# Side chains at a nanobody–HPr interface

The starting design is a 121-residue nanobody (VHH) modelled against an HPr family phosphocarrier protein from Alicyclobacillus fastidiosus. It sits over a helix of the target and the neighboring strand and loops.

Target sequence: MFRKKVTVHETSLTHQEASQIVREAHRFSSDIYIEKGNKTASAKSVLGLIALMISPGETVTVAASGTDAGLAVQSISTLLEK

Starting design: QVQLVETGGGSVQAGDSLTLSCAASERISSFNVIGWYRQVPGKEREPVAALFIESGSTNYADSVEGRFTISRDNAKNTMYLRMSSLKPEDTAVYYCAASRLYGDLLEEFYWGQGTQVTVSS

Predicted starting complex, target first:
């Protein structure tokens, strides 16, 4: 399991922003999750990501497991930080 | 196909309480996440409350934290939104939503038809 803490730059995830993350996550075979406190959503679930209700400047954790998990964590983290 | 049907909307005054219900045609436990969204004309739907099925964790928009409560009754296949201390800014069409994720490949989304909540000052 690879994990990285990320400070989210933008406003709350909209449907369009969540879809962008999901499209990127599908490039990887790893299971990818975003964690906010005790709440966890798959980075491959648009509704799950929106349900986290991430606020601007919040810190979340990107976690992944699988053969490409390190690359997956880095790629998703970069999207969230933009 | 899963069907979601909202009931319980209506017109109330500021400070009142209202409970919305959403009946599902399948077991609530079959979803990964369920929730309530709302839409004001001219704006995108925004999340209000969510419940992550596996963990039981709940999440709320900052604007409703402490006033709204999401819950479910698995025996009745129904989710609820209890809204208290209602404000005119809570006026919107409220939608229940549910999703199910099948491995890495497919997310199924389901939305209700919406129910109007109007809060007068």
């Amino acid at each position: 399991m690879f994990r990285k803490k990320v400070t989210v730059h933008e406003t709350s995830l909209t449907h369009q922003e969540a879809s962008q993350i999901v499209r990127e996550a599908h490039r990887f075979s790893s299971d990818i999750y975003i964690e906010k406190g005790n709440k966890t959503a798959s980075a491959k679930s648009v509704l799950g990501l929106i349900a986290l209700m991430i606020s601007p400047g919040e810190t979340v954790t990107v976690a992944a497991s699988g053969t490409d998990a390190g690359l997956a964590v880095q790629s998703i983290s970069t999207l969230l930080e933009k | 196909q899963v069907q979601l049907v909202e009931t319980g909307g209506g017109s109330v005054q500021a400070g009142d309480s209202l409970t919305l219900s959403c009946a599902a045609s399948e077991r609530i436990s079959s979803f990964n996440v369920i929730g309530w969204y709302r839409q004001v004309p001219g704006k995108e739907r925004e999340p209000v409350a969510a419940l992550f099925i596996e963990s039981g964790s709940t999440n709320y928009a900052d604007s409703v934290e402490g006033r709204f409560t999401i819950s479910r009754d698995n025996a009745k296949n129904t989710m609820y939104l209890r809204m208290s201390s209602l404000k005119p800014e809570d006026t919107a069409v409220y939608y229940c939503a549910a999703s199910r994720l099948y491995g890495d490949l497919l997310e199924e989304f389901y939305w209700g038809q919406g129910t109007q909540v109007t809060v007068s000052s």

All structures and binding effects here come from computation, not measurement. Numbering runs sequentially along each chain, without an antibody scheme, and residues belong to the binder unless marked as the target's.

Val33 in CDR1, Ser99 and Phe109 in CDR3, and framework residues Tyr37 and Trp111 surround target Leu47 on the helix. Tyr37 and Pro47 meet target Ile50. In CDR2, Ala50, Phe52 and Asn59 together cover target Lys39, Ala51 and Leu52. From CDR3, Asp104 reaches target His26 and Lys44, while Glu107 lies against target Ser45, Val46 and Leu47.

Each trial alters the running best, which is initially the starting design.

## Trial 1: Val33→Ser and Ser57→Thr

Do these substitutions strengthen or weaken the complex with the target?

Result: They greatly weaken the predicted complex.

Val33 packs against target Leu47, while Ser57 in CDR2 only grazes target Asn38 and Lys39. The variant has no reliable placement on the target. A polar serine may be a poor neighbor for leucine, but the two substitutions cannot be judged separately.

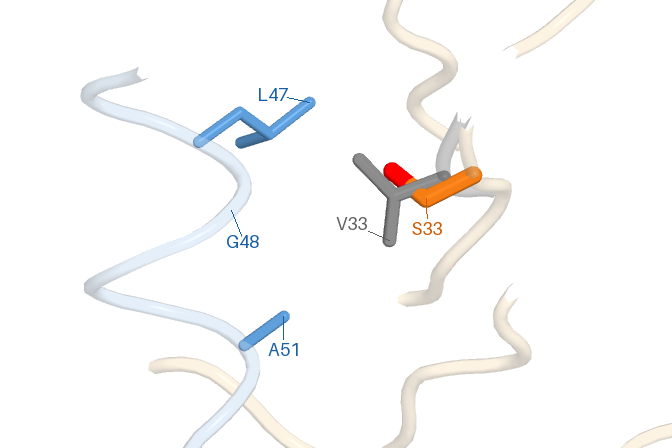
Val33→Ser laid onto the earlier design's pose, with the old side chain gray, the new one orange, and target Leu47, Gly48 and Ala51 blue. The close-ups each come from a single predicted structure, whose polar contacts are dashed; the discussion ignores those that don't recur across predictions.

## Trial 2: Ser99→Thr and Asp104→Pro

Suppose you are deciding whether to order this variant. Does it bind better or worse than the running best?

Result: Far worse; predicted binding drops sharply.

Ser99 rests against target Leu47. Asp104 makes a salt bridge with target Lys44 and a backbone hydrogen bond to target His26, though it lies near the like-charged target Asp31. Proline removes the charge and restricts the backbone, which may disturb CDR3. However, no dependable pose emerges, and Thr99 could also contribute.

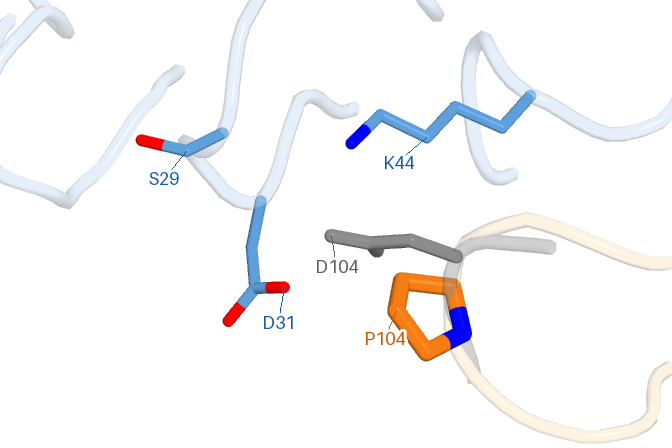
Asp104→Pro beside target Ser29, Asp31 and Lys44.

## Trial 3: Ser57→Arg

Does Ser57→Arg reduce binding to the target?

Result: Yes, it reduces computed binding.

Arginine packs against target Asn38, which serine only brushes, but Val33 loses its contact with target Leu47. A long, charged side chain here may shift the binder enough to loosen its hydrophobic packing elsewhere.

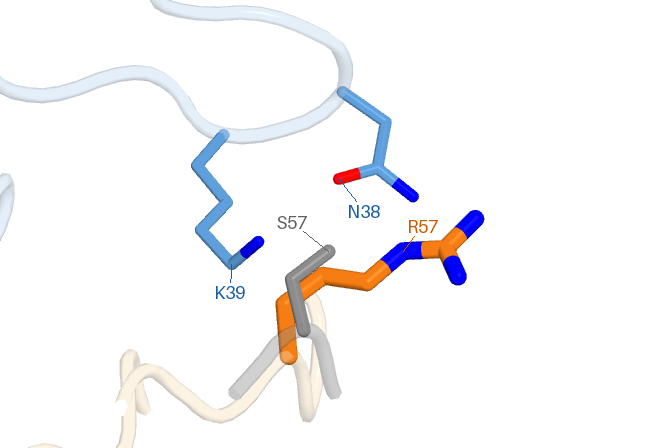
Ser57→Arg with target Asn38 and Lys39.

## Trial 4: Phe109→Thr

Is binding gained or reduced with Phe109→Thr?

Result: Gained, in the prediction. This variant becomes the running best.

Phenylalanine packs against target Leu47, whereas threonine hardly reaches it, so the contacts do not explain the gain. Perhaps a smaller side chain lets CDR3 settle more comfortably around a leucine that already has several partners.

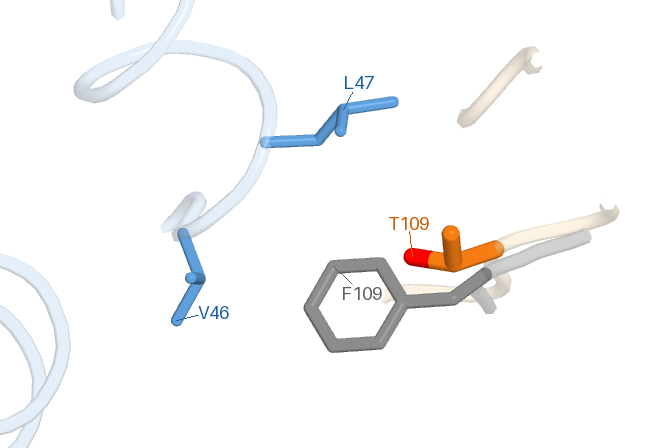
Phe109→Thr next to target Val46 and Leu47.

## Trial 5: Tyr102→Asp and Leu105→Gly

Does this variant bind the target more tightly than the running best does?

Result: Yes, it is predicted to bind more tightly. Both substitutions are carried forward with Thr109.

Position 102 has no lasting target contact before or after. Leu105 grazes target His26, and glycine grazes target His26 and Lys44. Such light contacts leave the gain unexplained, although a change in CDR3 shape or flexibility is possible.

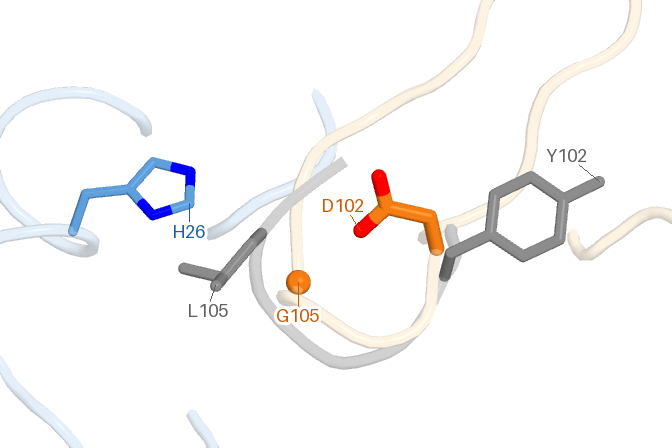
Leu105→Gly and Tyr102→Asp, shown with target His26.

## Trial 6: Phe52→Leu and Gly103→Arg

Does this pair strengthen or weaken the complex?

Result: It weakens the modelled complex severely.

Phe52 spans target Lys39, Ala51 and Leu52, and leucine keeps only the alanine contact. Elsewhere, Tyr37 loses target Leu47, Pro47 loses target Met53, and Asn59 loses its bond to the backbone of target Leu52. Gains that include hydrogen bonds to target Lys39 do not compensate. Position 103 makes no steady contact either way, so the missing ring is the likelier cause, though it is not isolated.

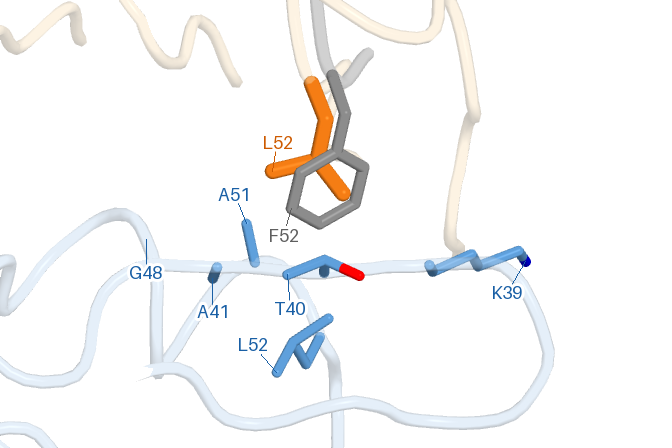
Phe52→Leu among target residues including Lys39, Ala51 and Leu52.

## Trial 7: Phe52→Arg and Ser57→Lys

If you ordered this variant, should you expect better or worse binding than from the running best?

Result: Much worse; expected binding falls steeply.

The pair removes the Phe52 ring and the hydrogen bond that Ser57 now makes to target Asn38. The variant finds no convincing position. Two new positive charges near target Lys39 may add repulsion to the loss of aromatic packing.

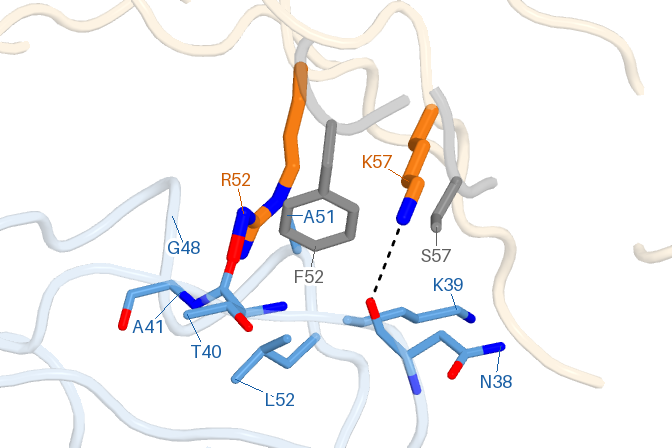
Phe52→Arg and Ser57→Lys near target Asn38, Lys39, Ala51 and Leu52.

## Trial 8: Ser55→Leu and Glu107→Asp

Do these substitutions reduce binding to the target?

Result: Yes, they greatly reduce predicted binding.

Position 55 in CDR2 only skims target Asn38 in either form. Glu107 hydrogen-bonds to target Ser45 and to the backbone of target Val46 and Leu47 at the start of the helix, where exposed amide groups typically welcome a carboxylate. Of these bonds, aspartate keeps only that to target Val46, suggesting that it is too short, though Leu55 may share responsibility. Target Leu47 also exchanges Val33 for Thr109 as a packing partner.

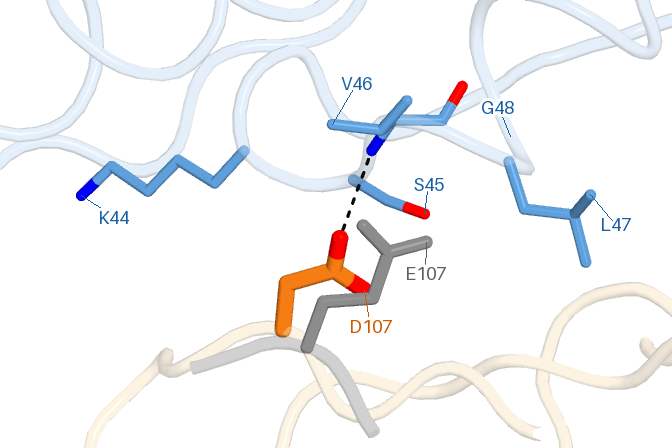
Glu107→Asp beside target Ser45, Val46 and Leu47.

## Trial 9: Gly105→Lys and Thr109→Val

Is binding gained or reduced with this pair?

Result: Neither; computed binding is about the same. The running best keeps Gly105 and Thr109.

Unlike glycine, Lys105 forms a salt bridge with target Asp31 and packs against target Lys44, but Leu101 loses its contact with that lysine. Valine, like threonine, scarcely meets target Leu47. The gains and losses may simply cancel.

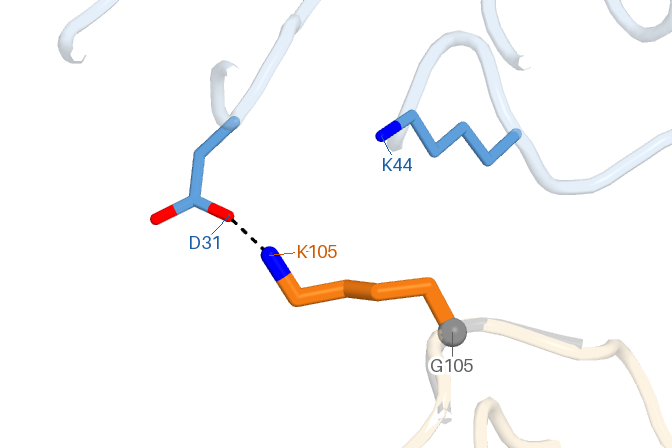
Gly105→Lys with target Asp31 and Lys44.

## Trial 10: Leu101→Arg

Does the Leu101→Arg variant bind more tightly than the running best does?

Result: No, it is predicted to bind far less tightly.

Leu101 in CDR3 lies against target Lys44 and Ser45. Arginine trades that packing for a salt bridge with target Asp31. Surface salt bridges compete with water, so this one probably cannot repay the loss of leucine's close fit.

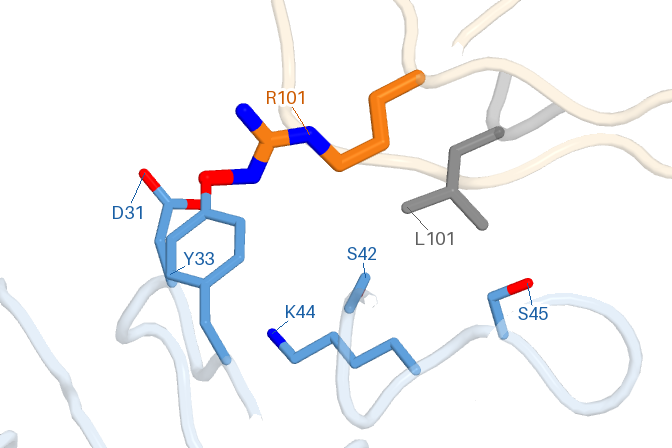
Leu101→Arg among target residues including Asp31, Lys44 and Ser45.

## Trial 11: Phe52→Trp and Asn59→Tyr

Do these substitutions strengthen or weaken the complex?

Result: They are computed to weaken it greatly.

Asn59 packs against target Lys39 and hydrogen-bonds to the backbone of target Ala51 and Leu52, the patch that Phe52 also covers. No trustworthy pose is found for the variant. Two larger side chains may crowd this patch, and tyrosine lacks asparagine's amide.

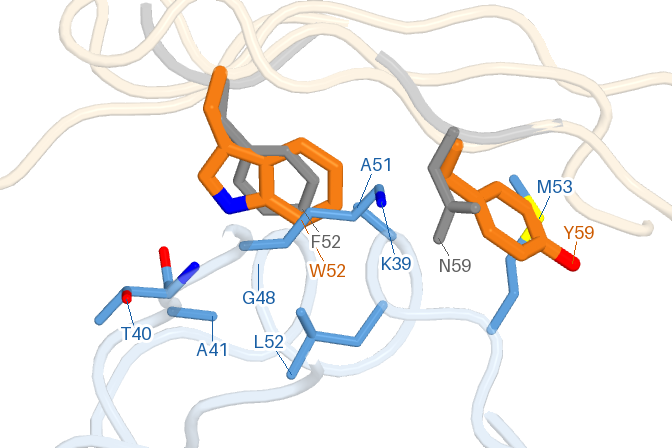
Phe52→Trp and Asn59→Tyr laid onto the earlier design's pose, near target Lys39, Ala51, Leu52 and Met53.

## Trial 12: Ser57→Trp

You are considering ordering this variant. Does it bind better or worse than the running best?

Result: Far worse; modelled binding drops a long way.

Tryptophan gives up serine's hydrogen bond to target Asn38 and leans on target Lys39, which Phe52 no longer contacts. New hydrogen bonds from Thr58 and Asn59 to that lysine do not rescue the design. As with arginine, bulk at position 57 seems to disturb other contacts.

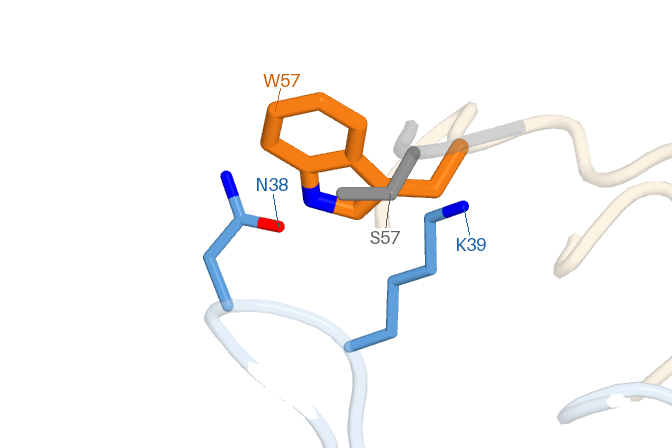
Ser57→Trp beside target Asn38 and Lys39.

## Trial 13: Ala98→Pro and Glu107→His

Does this pair reduce binding to the target?

Result: Yes, the predicted reduction is large.

Ala98 only brushes target Leu47, whereas Glu107 bonds to the start of the target helix. The variant's placement is too uncertain to read contacts from. Histidine probably cannot stand in for the carboxylate, and proline may also distort the base of CDR3.

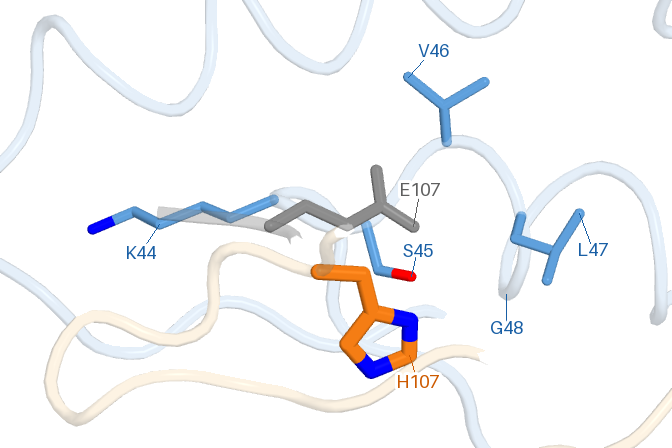
Glu107→His laid onto the earlier design's pose, with target Ser45, Val46 and Leu47.

## Trial 14: Val33→Ile and Ser57→Met

Is binding gained or reduced with these substitutions?

Result: Reduced, according to the prediction.

Position 33 shifts its packing from target Leu47 to target Gly48, and Ala97 in CDR3 also loses its contact with that leucine. Methionine replaces the hydrogen bond to target Asn38 with packing. Either larger side chain could be nudging the binder out of place.

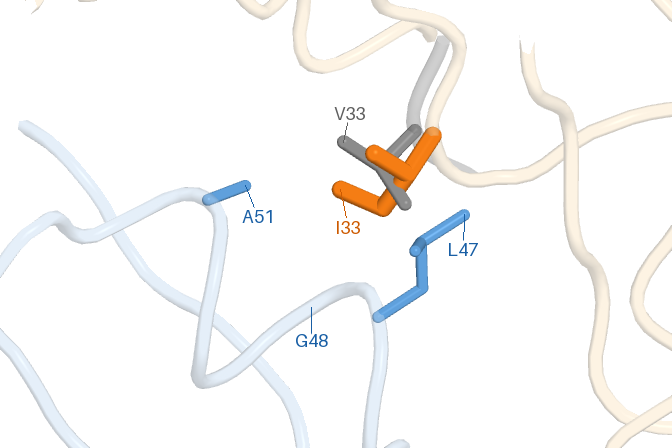
Val33→Ile next to target Leu47, Gly48 and Ala51.

## Trial 15: Ser57→Leu and Glu107→Val

Does this variant bind more tightly than the running best does?

Result: No, it is expected to bind much less tightly.

Neither new side chain can form hydrogen bonds, as Ser57 does with target Asn38 and Glu107 does with target Ser45, Val46 and Leu47. No clear binding arrangement emerges. Losing the glutamate is a plausible cause, but bulk at position 57 could matter too.

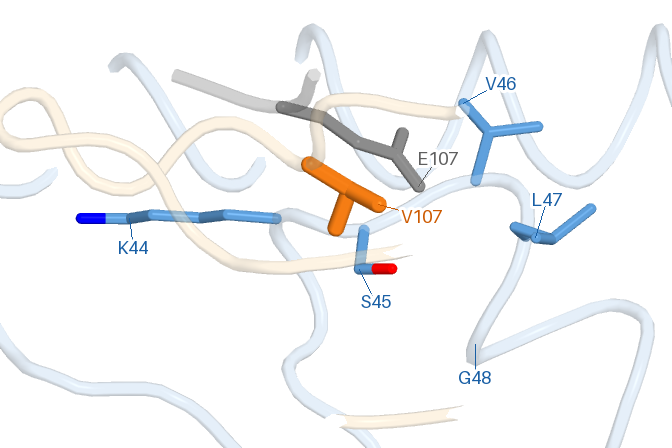
Glu107→Val laid onto the earlier design's pose, near target Ser45, Val46 and Leu47.

## Trial 16: Ile34→Val and Ser57→Ala

Does this pair strengthen or weaken the complex?

Result: It strengthens the predicted complex. Both substitutions join the running best.

Position 34 in CDR1 has no persistent target contact in either form. Alanine packs against target Asn38 in place of serine's hydrogen bond. Small size may matter more here than that bond, although Val34 could be helping from within the nanobody's fold.

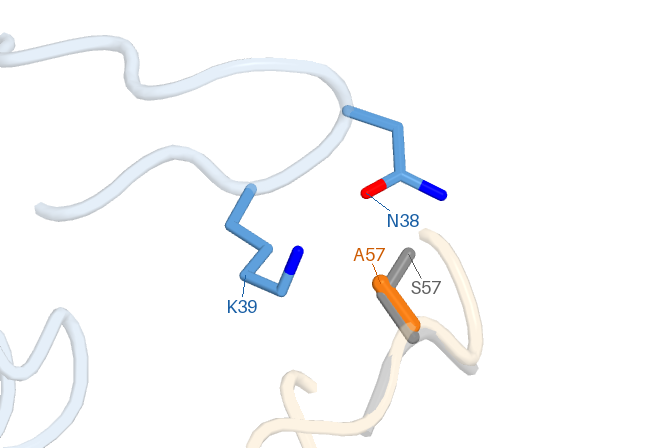
Ser57→Ala with target Asn38 and Lys39.

## Trial 17: Phe52→Met and Ser55→Glu

Before ordering this variant, would you expect it to bind better or worse than the running best?

Result: Much worse; computed binding falls sharply.

Phe52 now also contacts target Thr40. Methionine loses that contact but keeps target Lys39, Ala51 and Leu52. Where Ser55 grazes target Asn38, glutamate hydrogen-bonds to target Thr40, and Asn59 gains packing against target Met53. These contacts do not explain so large a drop. A flexible chain may replace a flat ring poorly, or glutamate may pay to shed water.

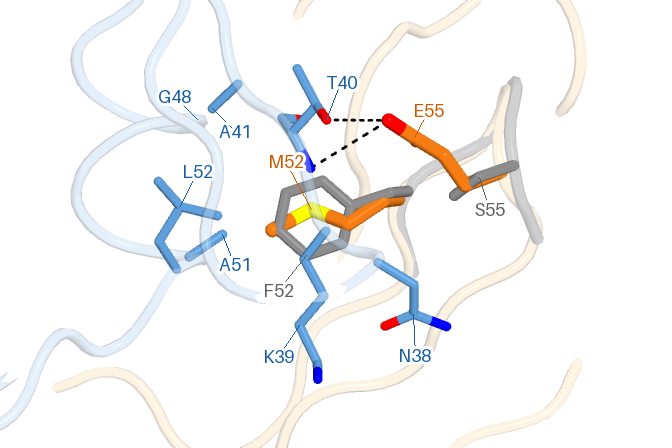
Phe52→Met and Ser55→Glu near target Asn38, Lys39, Thr40, Ala51 and Leu52.

## Trial 18: Ser99→Val and Leu101→Asn

Do these substitutions reduce binding to the target?

Result: Yes, they reduce modelled binding severely.

Valine keeps serine's contact with target Leu47, but asparagine leaves target Lys44 and Ser45 and merely brushes target Ser42. Although CDR2 gains contacts, Val33 and Ala97 lose target Leu47, and Glu107 stops packing against target Val46. This fits a need for leucine at position 101, without excluding crowding by Val99.

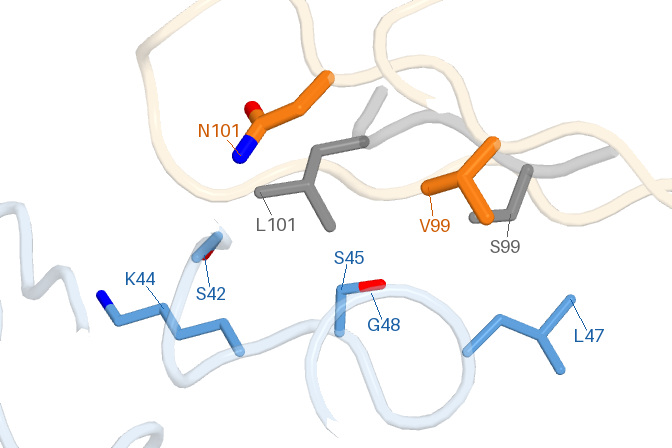
Ser99→Val and Leu101→Asn beside target Ser42, Lys44, Ser45 and Leu47.

## Trial 19: Ala57→Asn and Glu107→Asp

Is binding gained or reduced with this pair?

Result: Predicted binding is reduced.

Asparagine keeps alanine's packing against target Asn38 and adds hydrogen bonds to it. Aspartate again loses the bonds to target Ser45 and the target Leu47 backbone, along with packing against target Val46. The repeated pattern suggests that reach matters at position 107, although Glu107→Asp is never tested alone.

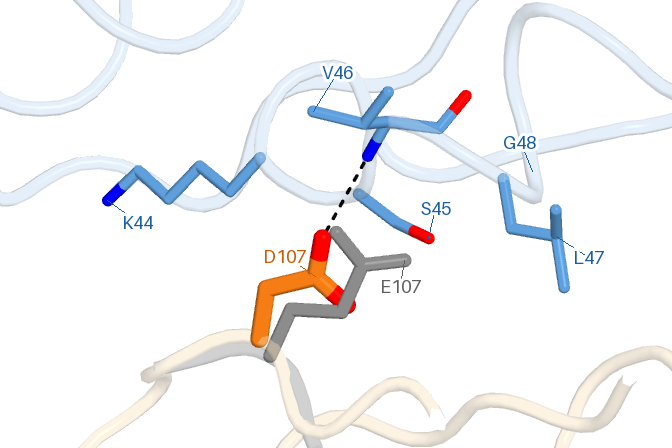
Glu107→Asp with target Ser45, Val46 and Leu47.

## The best design

The overall best comes from trial 16 and carries Ile34→Val, Ser57→Ala, Tyr102→Asp, Leu105→Gly and Phe109→Thr. It is predicted to bind far better than the starting design, and its interface is modelled with confidence.

Final design: QVQLVETGGGSVQAGDSLTLSCAASERISSFNVVGWYRQVPGKEREPVAALFIESGATNYADSVEGRFTISRDNAKNTMYLRMSSLKPEDTAVYYCAASRLDGDGLEETYWGQGTQVTVSS

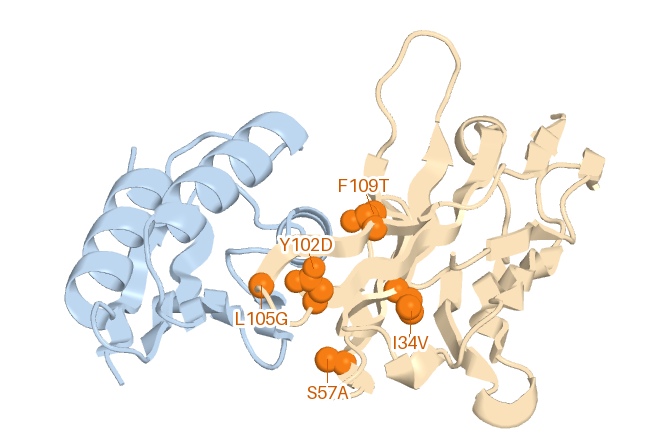
The whole final complex, with the target pale blue, the binder pale orange, and side chains that differ from the start as orange spheres.

## What this target wants from a binder

The predictions favor a largely hydrophobic surround for target Leu47, built from Val33, Tyr37, Ala97, Ser99 and Trp111, with Pro47 and Ala50 continuing along the helix. At nearby position 109, threonine is preferred to phenylalanine.

They also favor keeping glutamate at 107 to reach the start of the target helix, phenylalanine at 52 to span target Lys39, Thr40, Ala51 and Leu52, and asparagine at 59 to bond with the target backbone. These preferences are inferred from paired substitutions. Leucine at 101, against target Lys44 and Ser45, has support from a single substitution as well.

Position 57 does best with a small side chain, alanine or serine, beside target Asn38. Asp102 and Gly105 are favored as a pair despite making little contact. The changes to avoid, on these predictions, are adding bulk at 57, shortening or removing the acid at 107, replacing the ring at 52, and giving up close packing to gain a surface salt bridge or hydrogen bond.